Target, reductive dehalogenase subunit A from Bacteria: MTVTRFQDFPLADRDREWDGDSAEQRVRKWAGAEDEPNAAYRDAHVWYDGEKPENFTSYKLLFADVIGGELKAVPRAVMAAGNVMQGGRGGVDLPPGDIDRVKNHLARYYQKMGETAPWDR

Starting design, a nanobody numbered sequentially along its chain: DVQLVESGGGLVQAGGSLRVSCAASGRTFSIYYMGWFRQAPGKEREFVAAIHSQFRLTYYADSVKGRFTISRDSAKNTVYLQMNSLKPEDTAVYYCAASKSGYSSSVGEESGYNYWGQGTQVTVSS

In silico complex, binder last:
Amino acid sequence: MTVTRFQDFPLADRDREWDGDSAEQRVRKWAGAEDEPNAAYRDAHVWYDGEKPENFTSYKLLFADVIGGELKAVPRAVMAAGNVMQGGRGGVDLPPGDIDRVKNHLARYYQKMGETAPWDR
Amino acid sequence: DVQLVESGGGLVQAGGSLRVSCAASGRTFSIYYMGWFRQAPGKEREFVAAIHSQFRLTYYADSVKGRFTISRDSAKNTVYLQMNSLKPEDTAVYYCAASKSGYSSSVGEESGYNYWGQGTQVTVSS
Repeated sequence: MTVTRFQDFPLADRDREWDGDSAEQRVRKWAGAEDEPNAAYRDAHVWYDGEKPENFTSYKLLFADVIGGELKAVPRAVMAAGNVMQGGRGGVDLPPGDIDRVKNHLARYYQKMGETAPWDR
Repeated sequence: DVQLVESGGGLVQAGGSLRVSCAASGRTFSIYYMGWFRQAPGKEREFVAAIHSQFRLTYYADSVKGRFTISRDSAKNTVYLQMNSLKPEDTAVYYCAASKSGYSSSVGEESGYNYWGQGTQVTVSS
């Protein structure tokens, strides 16, 4: 059970489109993680399974992309993840003890965007 | 405008394994969840598993947790259900479904899904 540490990455433009598959590929290459996950790859996700850190499928809720050679939190990704977490407390396949911590991590990016997370309104 | 085609069903002995696949085509860019439901004869269709297209979040019915694994191949727009430790009560027609809803609270309900495949038969013999 492991929620990643908040790294306060710079925000991408609010209007930047979010495509999680393309973003994952860019983050994987940027982190030097093409053969296996590493700390830089992990930090771009809100949650990872600390029991199986060597598996790419252990890393969930990617929220960042590589833009201009820099890792940036993508506002649309943060809001999409927030929508998923808003309804998913008992149904999401994450440890129940991590749900509030995931929400708190996302809420910090909401605050950085000048927004309030859906569950804090 | 989205077509779902299931494959991989068949007959398997209890305790065995089987993988079913669902390929999505058409206007797939707005699909947030893909998943599986199943319907045994004389029973209502029930939720089995689902996966989020962008966040790797998975969802399982309690009856299949630990035995079934859902995964996604984004390059092929295909979702797989790996079914291990199969039991006769897993016998059913397995339907692939896709949802345009971004909220997880509807992921376990038929009404949360917009597109459905034709189904593939899985039969587990004792």

The structures here are computed, and so are the effects on binding: plausible, but predictions, with nothing measured.

## Tyr59 and Tyr103

What happens if two tyrosines, one in CDR2 and one in CDR3, give way to smaller polar residues, p.Tyr59Gln and p.Tyr103Asn? Predicted binding is about the same, so the starting design remains the working design. Tyr59 packs on the target's Gly91 and Val92, whereas Gln59 only grazes Gly91. Tyr103 packs on the target's Asn83, and Asn103 makes just light contact with Asn83 and Gly87. Both swaps thin out the contacts, yet the prediction hardly moves, and the contacts don't say why.

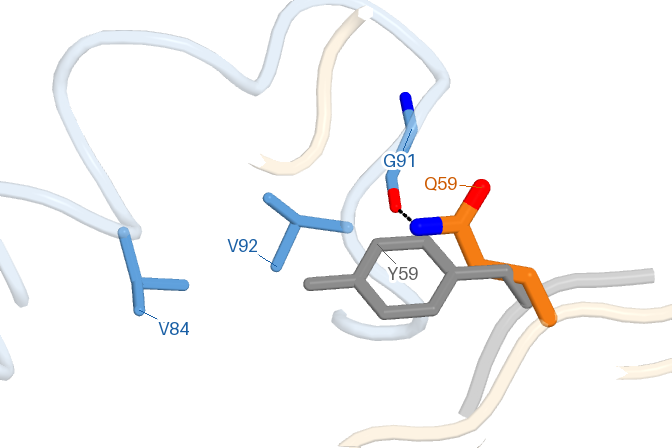
Close-up of p.Tyr59Gln, with the old side chain in gray, the new one in orange and the target's Val84, Gly91 and Val92 in blue. Here and below, any dashes link polar atoms that lie close in one sampled model; a bond that most other predictions lack is treated as absent in the text.

## Gln54 and Leu57

Now CDR2 alone: what if it takes on two aromatic rings, p.Gln54Trp and p.Leu57Phe? This design is a better predicted binder, and both swaps are carried forward. Gln54 makes a hydrogen bond to the target's Trp18; Trp54 instead packs on Trp18, Asp19 and Gly20. Phe57 keeps Leu57's packing on the target's Lys60, Leu61, Val84, Val92 and Leu94, and adds Asp93. Nearby, Arg56 gains a backbone hydrogen bond to Lys60, while Thr58 loses its backbone pairing with Asp93. The broader aromatic surface at position 54 probably helps, though the pair was tested together.

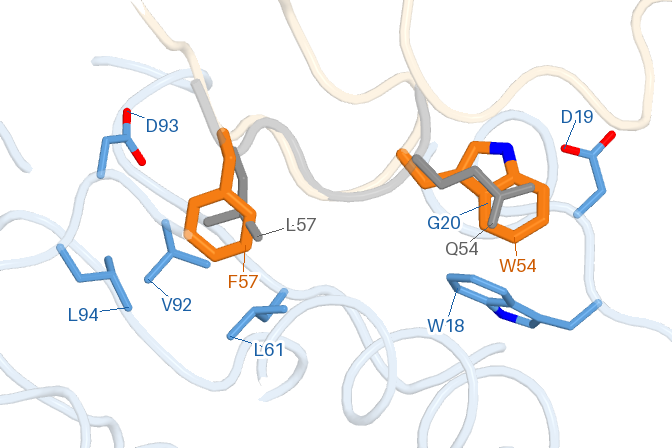
Close-up of p.Gln54Trp and p.Leu57Phe, with the target's Trp18, Asp19, Gly20, Leu61, Val92, Asp93 and Leu94.

## Thr58 and Gly102

Can serine serve in two places at once, as p.Thr58Ser in CDR2 and p.Gly102Ser in CDR3? The design ranks lower, and the working design stands. Thr58 hydrogen-bonds to the target's Asp93 through both its backbone and its side chain; Ser58 merely brushes it. Phe57 loses its packing on Asp93 as well. In return, Ser102 makes a hydrogen bond to the target's Asn83, which Gly102 touched only lightly. Perhaps the new bond doesn't repay what is lost around Asp93, but the two swaps can't be separated.

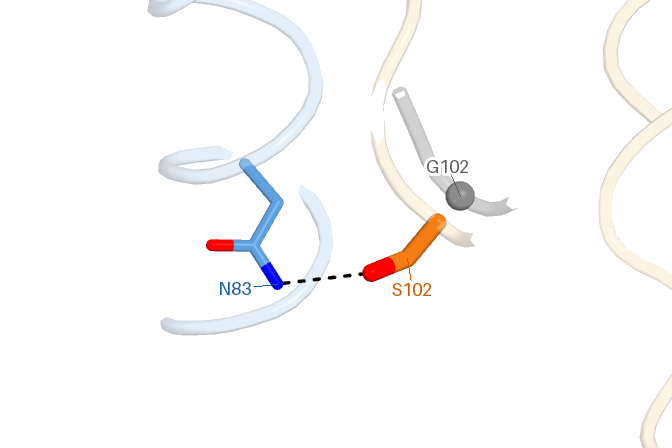
Close-up of p.Gly102Ser beside the target's Asn83.

## Trp54 and Tyr59

What if Trp54 goes back to glutamine while Tyr59 becomes charged: p.Trp54Gln with p.Tyr59Lys? The pair is predicted to diminish binding severely, so neither is kept. In the working design, Trp54 packs on the target's Trp18, Asp19 and Gly20, while Tyr59 packs on Gly91 and hydrogen-bonds to its backbone. The model of the new design is too uncertain to show what replaces these contacts. Giving up two aromatic side chains in one step is a likely cause, with the shares unknown.

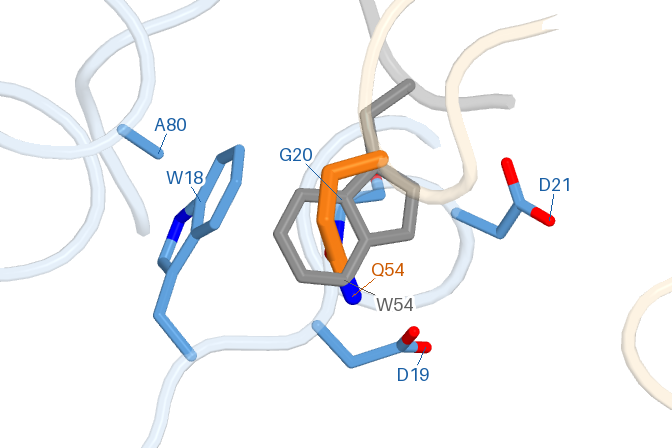
Close-up of p.Trp54Gln, with the target's Trp18, Asp19, Gly20, Asp21 and Ala80.

## Tyr33 and Phe57

How much rests on Phe57? Consider p.Phe57Ser together with p.Tyr33His in CDR1. This is expected to be a far weaker binder, and the working design is unchanged. Phe57 packs on six target residues: Lys60, Leu61, Val84, Val92, Asp93 and Leu94. Tyr33 has only a light touch on Val84. No reliable placement emerges for the new side chains. Serine is small and polar, so it probably can't cover that largely greasy patch, though the histidine may contribute too.

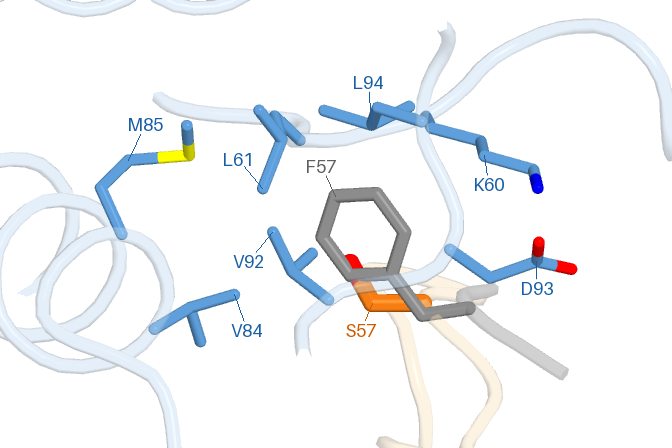
Close-up of p.Phe57Ser, with the target's Lys60, Leu61, Val84, Met85, Val92, Asp93 and Leu94.

## Phe55 and Arg56

What becomes of the middle of CDR2 if both residues turn to leucine, p.Phe55Leu and p.Arg56Leu? Predicted binding is much weaker, and both swaps are dropped. Phe55 packs on the target's Trp18, Leu61, Ala80, Ala81 and Val84, and pairs with Leu61 backbone to backbone. Arg56 forms a salt bridge with Glu24 and hydrogen bonds to Tyr41 and to the backbone of Phe56 and Tyr59, all on the target. The modelled complex is no longer trustworthy enough to read. Leucine has no charge with which to answer Glu24, which may be a large part of the loss.

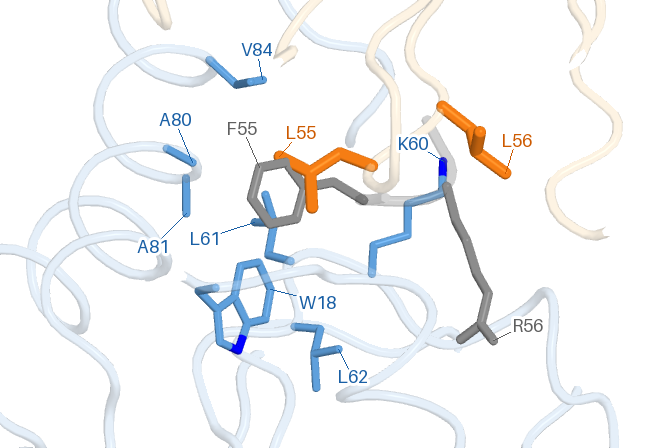
Close-up of p.Phe55Leu and p.Arg56Leu, with the target's Trp18, Lys60, Leu61, Leu62, Ala80, Ala81 and Val84.

## Ser53 and Ser104

Could two serines be traded for greasy, branched side chains, p.Ser53Ile in CDR2 and p.Ser104Val in CDR3? The design is a poorer predicted binder, so the serines stay. Ser53 has only slight contact with the target's Asp21, and Ile53 has none that lasts. Ser104 hydrogen-bonds to the backbone of the target's Val84 and Gly91 and packs on Gly91; Val104 packs on Val84 and Gly87 instead. Around them, Phe55 loses its backbone pairing with Leu61, Arg56 trades its salt bridge with Glu24 for one with Asp21, and Trp54 gains packing on Ala80. Valine's side chain can't hydrogen-bond, which may account for some of the drop.

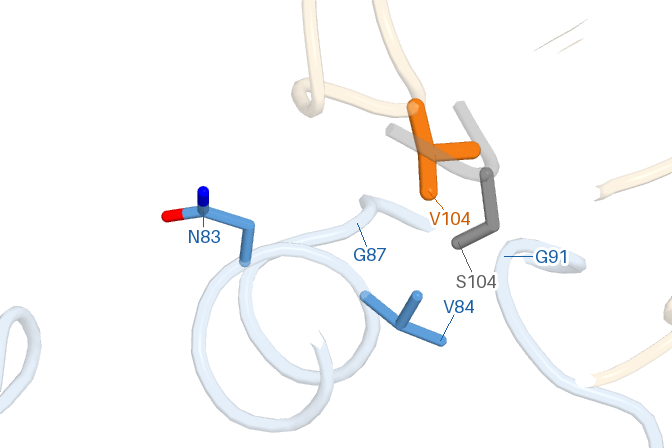
Close-up of p.Ser104Val, with the target's Asn83, Val84, Gly87 and Gly91.

## Trp54 and Phe57

What if both CDR2 aromatics leave together, through p.Trp54Gln and p.Phe57Ser? The result ranks far lower, and the working design holds. Trp54's packing on the target's Trp18, Asp19 and Gly20 is at stake, along with Phe57's broad cover from Lys60 to Leu94. The model gives no dependable position for either replacement. Losing two large hydrophobic surfaces at once is a plausible reason.

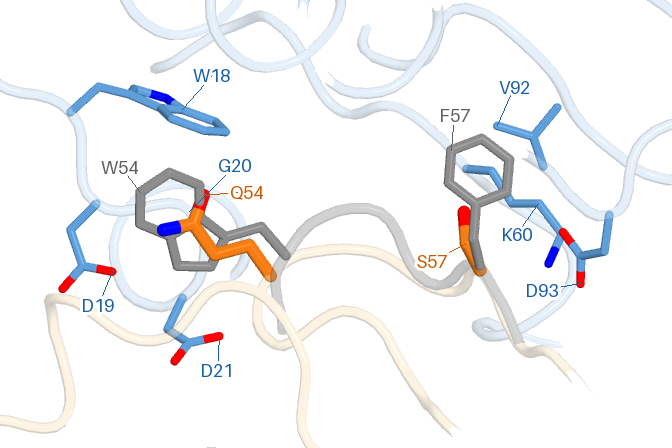
Close-up of p.Trp54Gln and p.Phe57Ser laid onto the earlier design's pose, with the target's Trp18, Asp19, Gly20, Asp21, Lys60, Val92 and Asp93.

## Phe57 and Tyr103

Suppose position 57 returns to leucine and CDR3 loses a hydroxyl: p.Phe57Leu with p.Tyr103Phe. What then? The pair is predicted to boost binding, and both swaps join the working design. Leu57 packs on the target's Lys60, Leu61, Val92 and Leu94, a shorter list than Phe57's. Phe103 packs on Asn83, just as Tyr103 does. Thr58 regains its backbone pairing with Asp93 but loses its side-chain bond there; Tyr60 now packs on Asp93, and Trp54 hydrogen-bonds to Asp19. Arg56 gives up its backbone bond to Lys60. The smaller leucine may let its neighbors settle better, but this is only an inference.

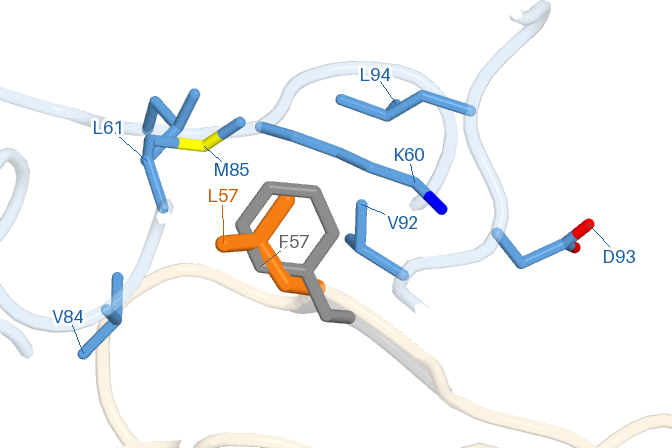
Close-up of p.Phe57Leu, with the target's Lys60, Leu61, Val84, Met85, Val92, Asp93 and Leu94.

## Gly102 and Ser105

Does CDR3 have room for two positive charges, p.Gly102Lys and p.Ser105Lys? With them the design ranks higher, and both lysines are carried forward. Yet little changes at the interface. Lys102 touches the target's Asn83 and Val84 as lightly as Gly102 does, and Lys105 loses even the faint contact Ser105 has with Gly87. The contacts don't explain the gain.

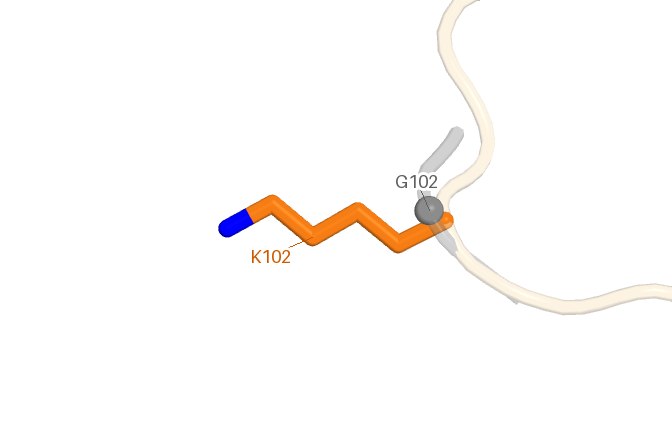
Close-up of p.Gly102Lys, with no target residue close enough to be drawn.

## Tyr59 and Phe103

What if Tyr59 becomes lysine again, this time beside a larger ring in CDR3: p.Tyr59Lys with p.Phe103Trp? Predicted binding is weaker, and the working design is kept. Tyr59 packs on the target's Gly91 and Val92; Lys59 has only loose contact with Gly90, Gly91 and Asp93. Trp103 packs on Asn83 and adds Val84, but Ser104 loses its hydrogen bond to Val84's backbone. Arg56 gains a backbone bond to Lys60. Lysine offers no aromatic face for packing, a possible reason that the tryptophan's effect may blur.

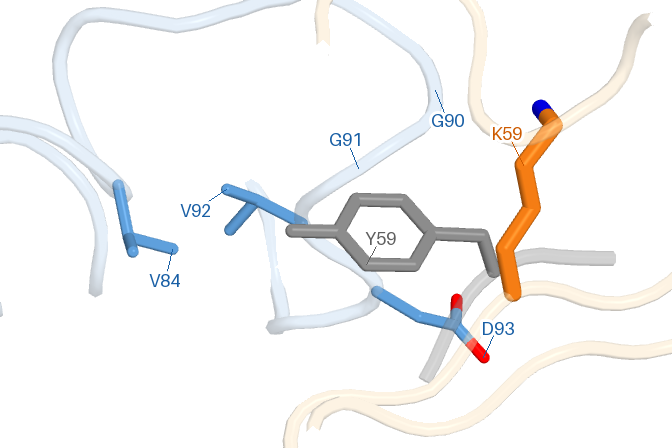
Close-up of p.Tyr59Lys, with the target's Val84, Gly90, Gly91, Val92 and Asp93.

## Ser106 and Gly108

Further along CDR3, do p.Ser106Tyr and p.Gly108Asn matter? Hardly: the design ranks level with the working design, which stays as it is. Neither original residue has a steady contact with the target, and neither replacement finds one. A flat result fits positions that sit away from the interface.

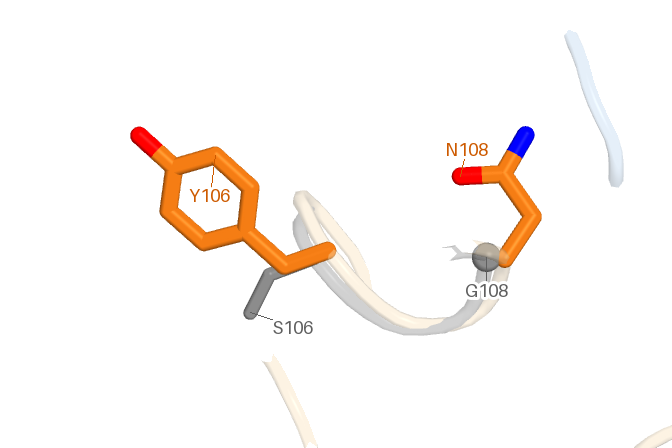
Close-up of p.Ser106Tyr and p.Gly108Asn, with no target residue close enough to be drawn.

## Trp54 and Phe103

What happens when p.Trp54Gln is paired with p.Phe103Tyr, restoring the starting residue at both positions? It is expected to be a weaker binder, and both swaps are set aside. This time the contacts can be read. Gln54 hydrogen-bonds to the target's Trp18 and packs on Gly20, but the packing on Trp18 and Asp19 is gone. Tyr103 still packs on Asn83, as Phe103 does. The smaller surface at position 54 is the clearer loss, although the tyrosine can't be ruled out.

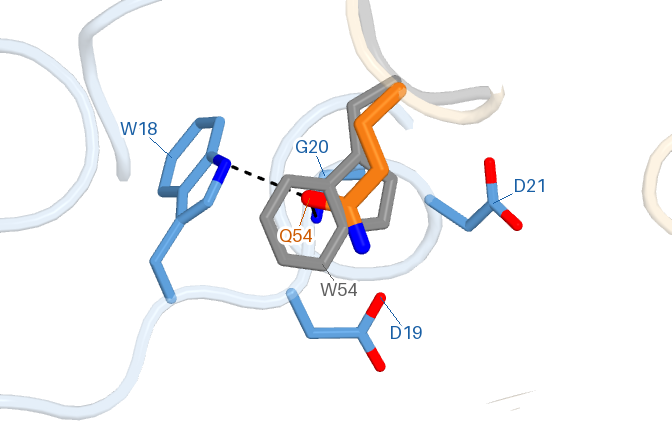
Close-up of p.Trp54Gln, with the target's Trp18, Asp19, Gly20 and Asp21.

## Trp54 and Leu57

Would a small residue at 54 and a ring with a hydroxyl at 57 do, as p.Trp54Thr and p.Leu57Tyr? Predicted binding falls a long way, and the working design remains. Trp54 packs on the target's Trp18, Asp19 and Gly20, and Leu57 on Lys60, Leu61, Val84, Val92 and Leu94. What the new residues do is unclear, because the modelled pose is unreliable. Threonine is much too small to cover what tryptophan covers, which probably hurts; tyrosine's share is unknown.

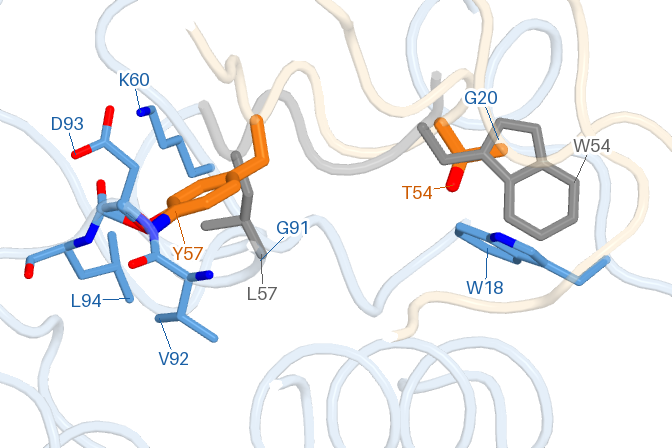
Close-up of p.Trp54Thr and p.Leu57Tyr, with the target's Trp18, Gly20, Lys60, Gly91, Val92, Asp93 and Leu94.

## Phe55 and Ser104

Can flexible methionine stand in at two sites, p.Phe55Met and p.Ser104Met? The design ranks lower, and neither swap is kept. Met55 actually retains every contact listed for Phe55, including the backbone pairing with the target's Leu61. Met104, however, loses Ser104's hydrogen bond to Val84's backbone and only skims Gly87 and Gly88. Tyr59 shifts its packing from Gly91 to Gly88 and gains a bond to Val84's backbone, and Thr58 gains one to Asp93. The lost serine bond may matter, but so may the lost ring at 55.

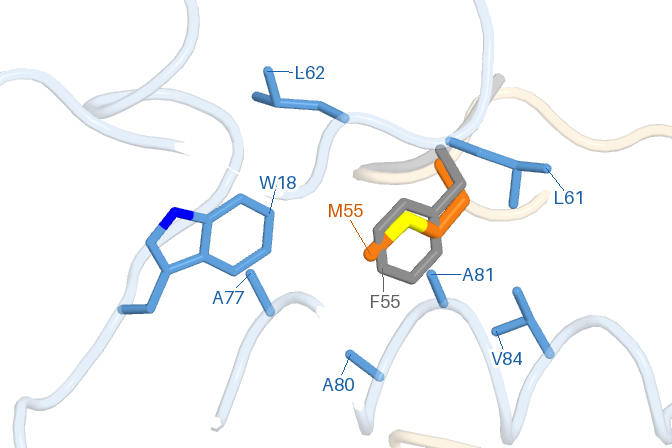
Close-up of p.Phe55Met, with the target's Trp18, Leu61, Leu62, Ala77, Ala80, Ala81 and Val84.

## Leu57 and Phe103

What if the earlier exchange at these positions is reversed, with p.Leu57Phe and p.Phe103Tyr? This is a far poorer predicted binder, so Leu57 and Phe103 stay. Oddly, both new residues pack on the same target residues as the old ones. The differences lie next door: Thr58 swaps its backbone pairing with Asp93 for a side-chain bond, Tyr59 loses Val92, and Tyr60 loses Asp93. These changes seem modest for so large a drop, so the contacts explain it only in part.

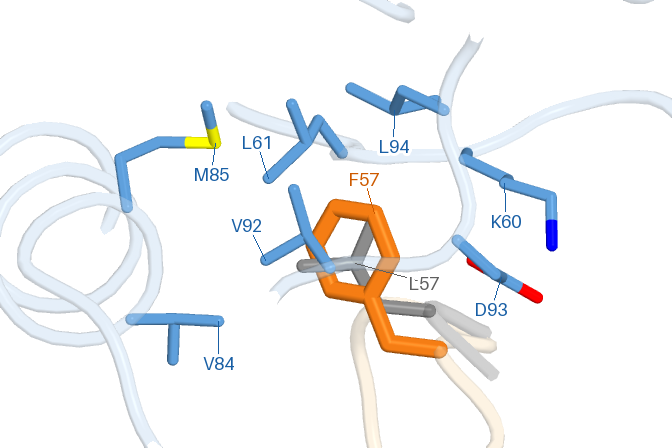
Close-up of p.Leu57Phe, with the target's Lys60, Leu61, Val84, Met85, Val92, Asp93 and Leu94.

## Phe55 and Leu57

Is there space for a hydroxyl at 55 and a ring at 57, through p.Phe55Tyr and p.Leu57Phe? The pair is predicted to diminish binding strongly, and the working design is unchanged. Phe55 lies against the target's Trp18, Leu61, Ala80, Ala81 and Val84, a mostly hydrophobic surface. The new complex isn't modelled with enough certainty to trace its contacts. A polar hydroxyl may sit poorly there, but the phenylalanine at 57 is an equally open suspect.

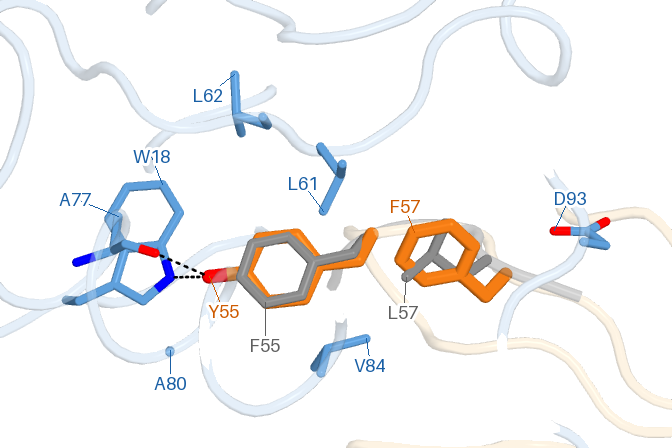
Close-up of p.Phe55Tyr and p.Leu57Phe, with the target's Trp18, Leu61, Leu62, Ala77, Ala80, Val84 and Asp93.

## Thr58 and Ser104

Last, what if Asp93 meets a positive charge, p.Thr58Arg, while CDR3 takes p.Ser104Ile? Predicted binding is essentially unchanged, so the working design stays. Arg58 keeps the backbone pairing with the target's Asp93 and adds a salt bridge to it, but lies close to the like-charged Lys60. Ile104 loses the hydrogen bond to Val84's backbone. Elsewhere, Tyr59 bonds to that backbone and Phe103 packs on Val84, while Leu57 loses Val92, Tyr59 loses Gly91 and Arg72 loses its salt bridge with Asp21. Gains and losses may roughly cancel.

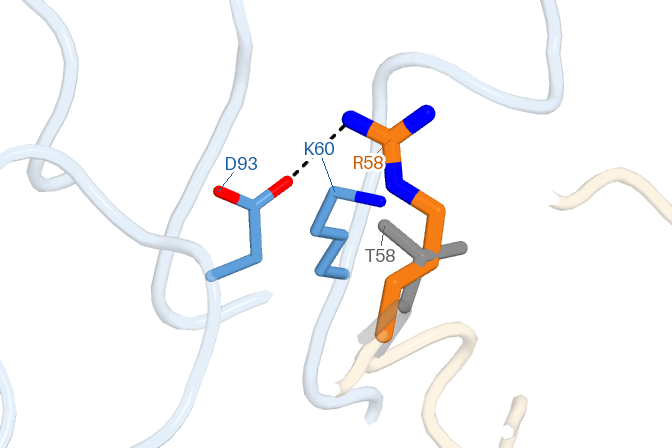
Close-up of p.Thr58Arg, with the target's Lys60 and Asp93.

## The design that remains

The best design is the starting one with p.Gln54Trp, p.Gly102Lys, p.Tyr103Phe and p.Ser105Lys; position 57 is leucine, as at the start. It is predicted to bind far better than the starting design.

Final design: DVQLVESGGGLVQAGGSLRVSCAASGRTFSIYYMGWFRQAPGKEREFVAAIHSWFRLTYYADSVKGRFTISRDSAKNTVYLQMNSLKPEDTAVYYCAASKSKFSKSVGEESGYNYWGQGTQVTVSS

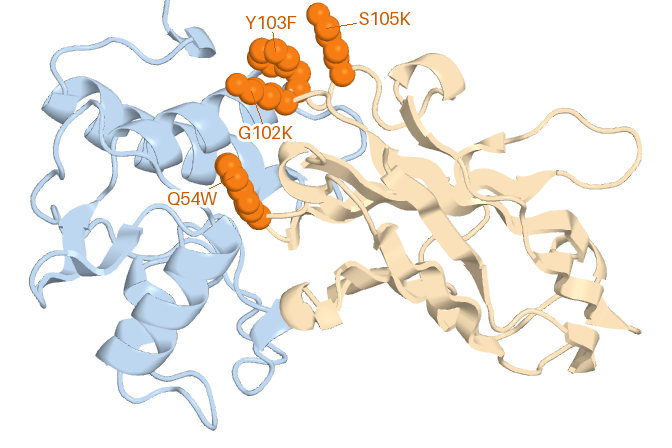
The whole final complex, with the target in pale blue, the binder in pale orange and the side chains that differ from the start as orange spheres.

## What this target wants from a binder

The predictions favor a CDR2 that carries most of the interface. Position 54 favors a broad aromatic: tryptophan covers the target's Trp18, Asp19 and Gly20, and every design that replaces it ranks lower, always with a second swap. Position 55 favors phenylalanine against Leu61, Ala80, Ala81 and Val84; leucine, methionine and tyrosine all appear in weaker pairs. Position 56 suits arginine, which answers Glu24, though its one replacement came alongside a change at 55.

Position 57 needs a hydrophobic side chain for the patch from Lys60 to Leu94. Leucine is the safest choice, phenylalanine has a mixed record, and serine and tyrosine appear only in much weaker pairs. At 58, keeping hold of Asp93 seems useful, and threonine or arginine can do it. At 59, lysine is best avoided, while glutamine looks tolerable.

In CDR3, phenylalanine at 103 is favored against Asn83, though never tested alone. Serine at 104 is a sensible default, since valine and methionine fall in weaker pairs and isoleucine in a neutral one. Lysines at 102 and 105 come with a predicted gain that the contacts leave unexplained. Above all, the predictions advise against shrinking or adding polarity to the hydrophobic core of CDR2.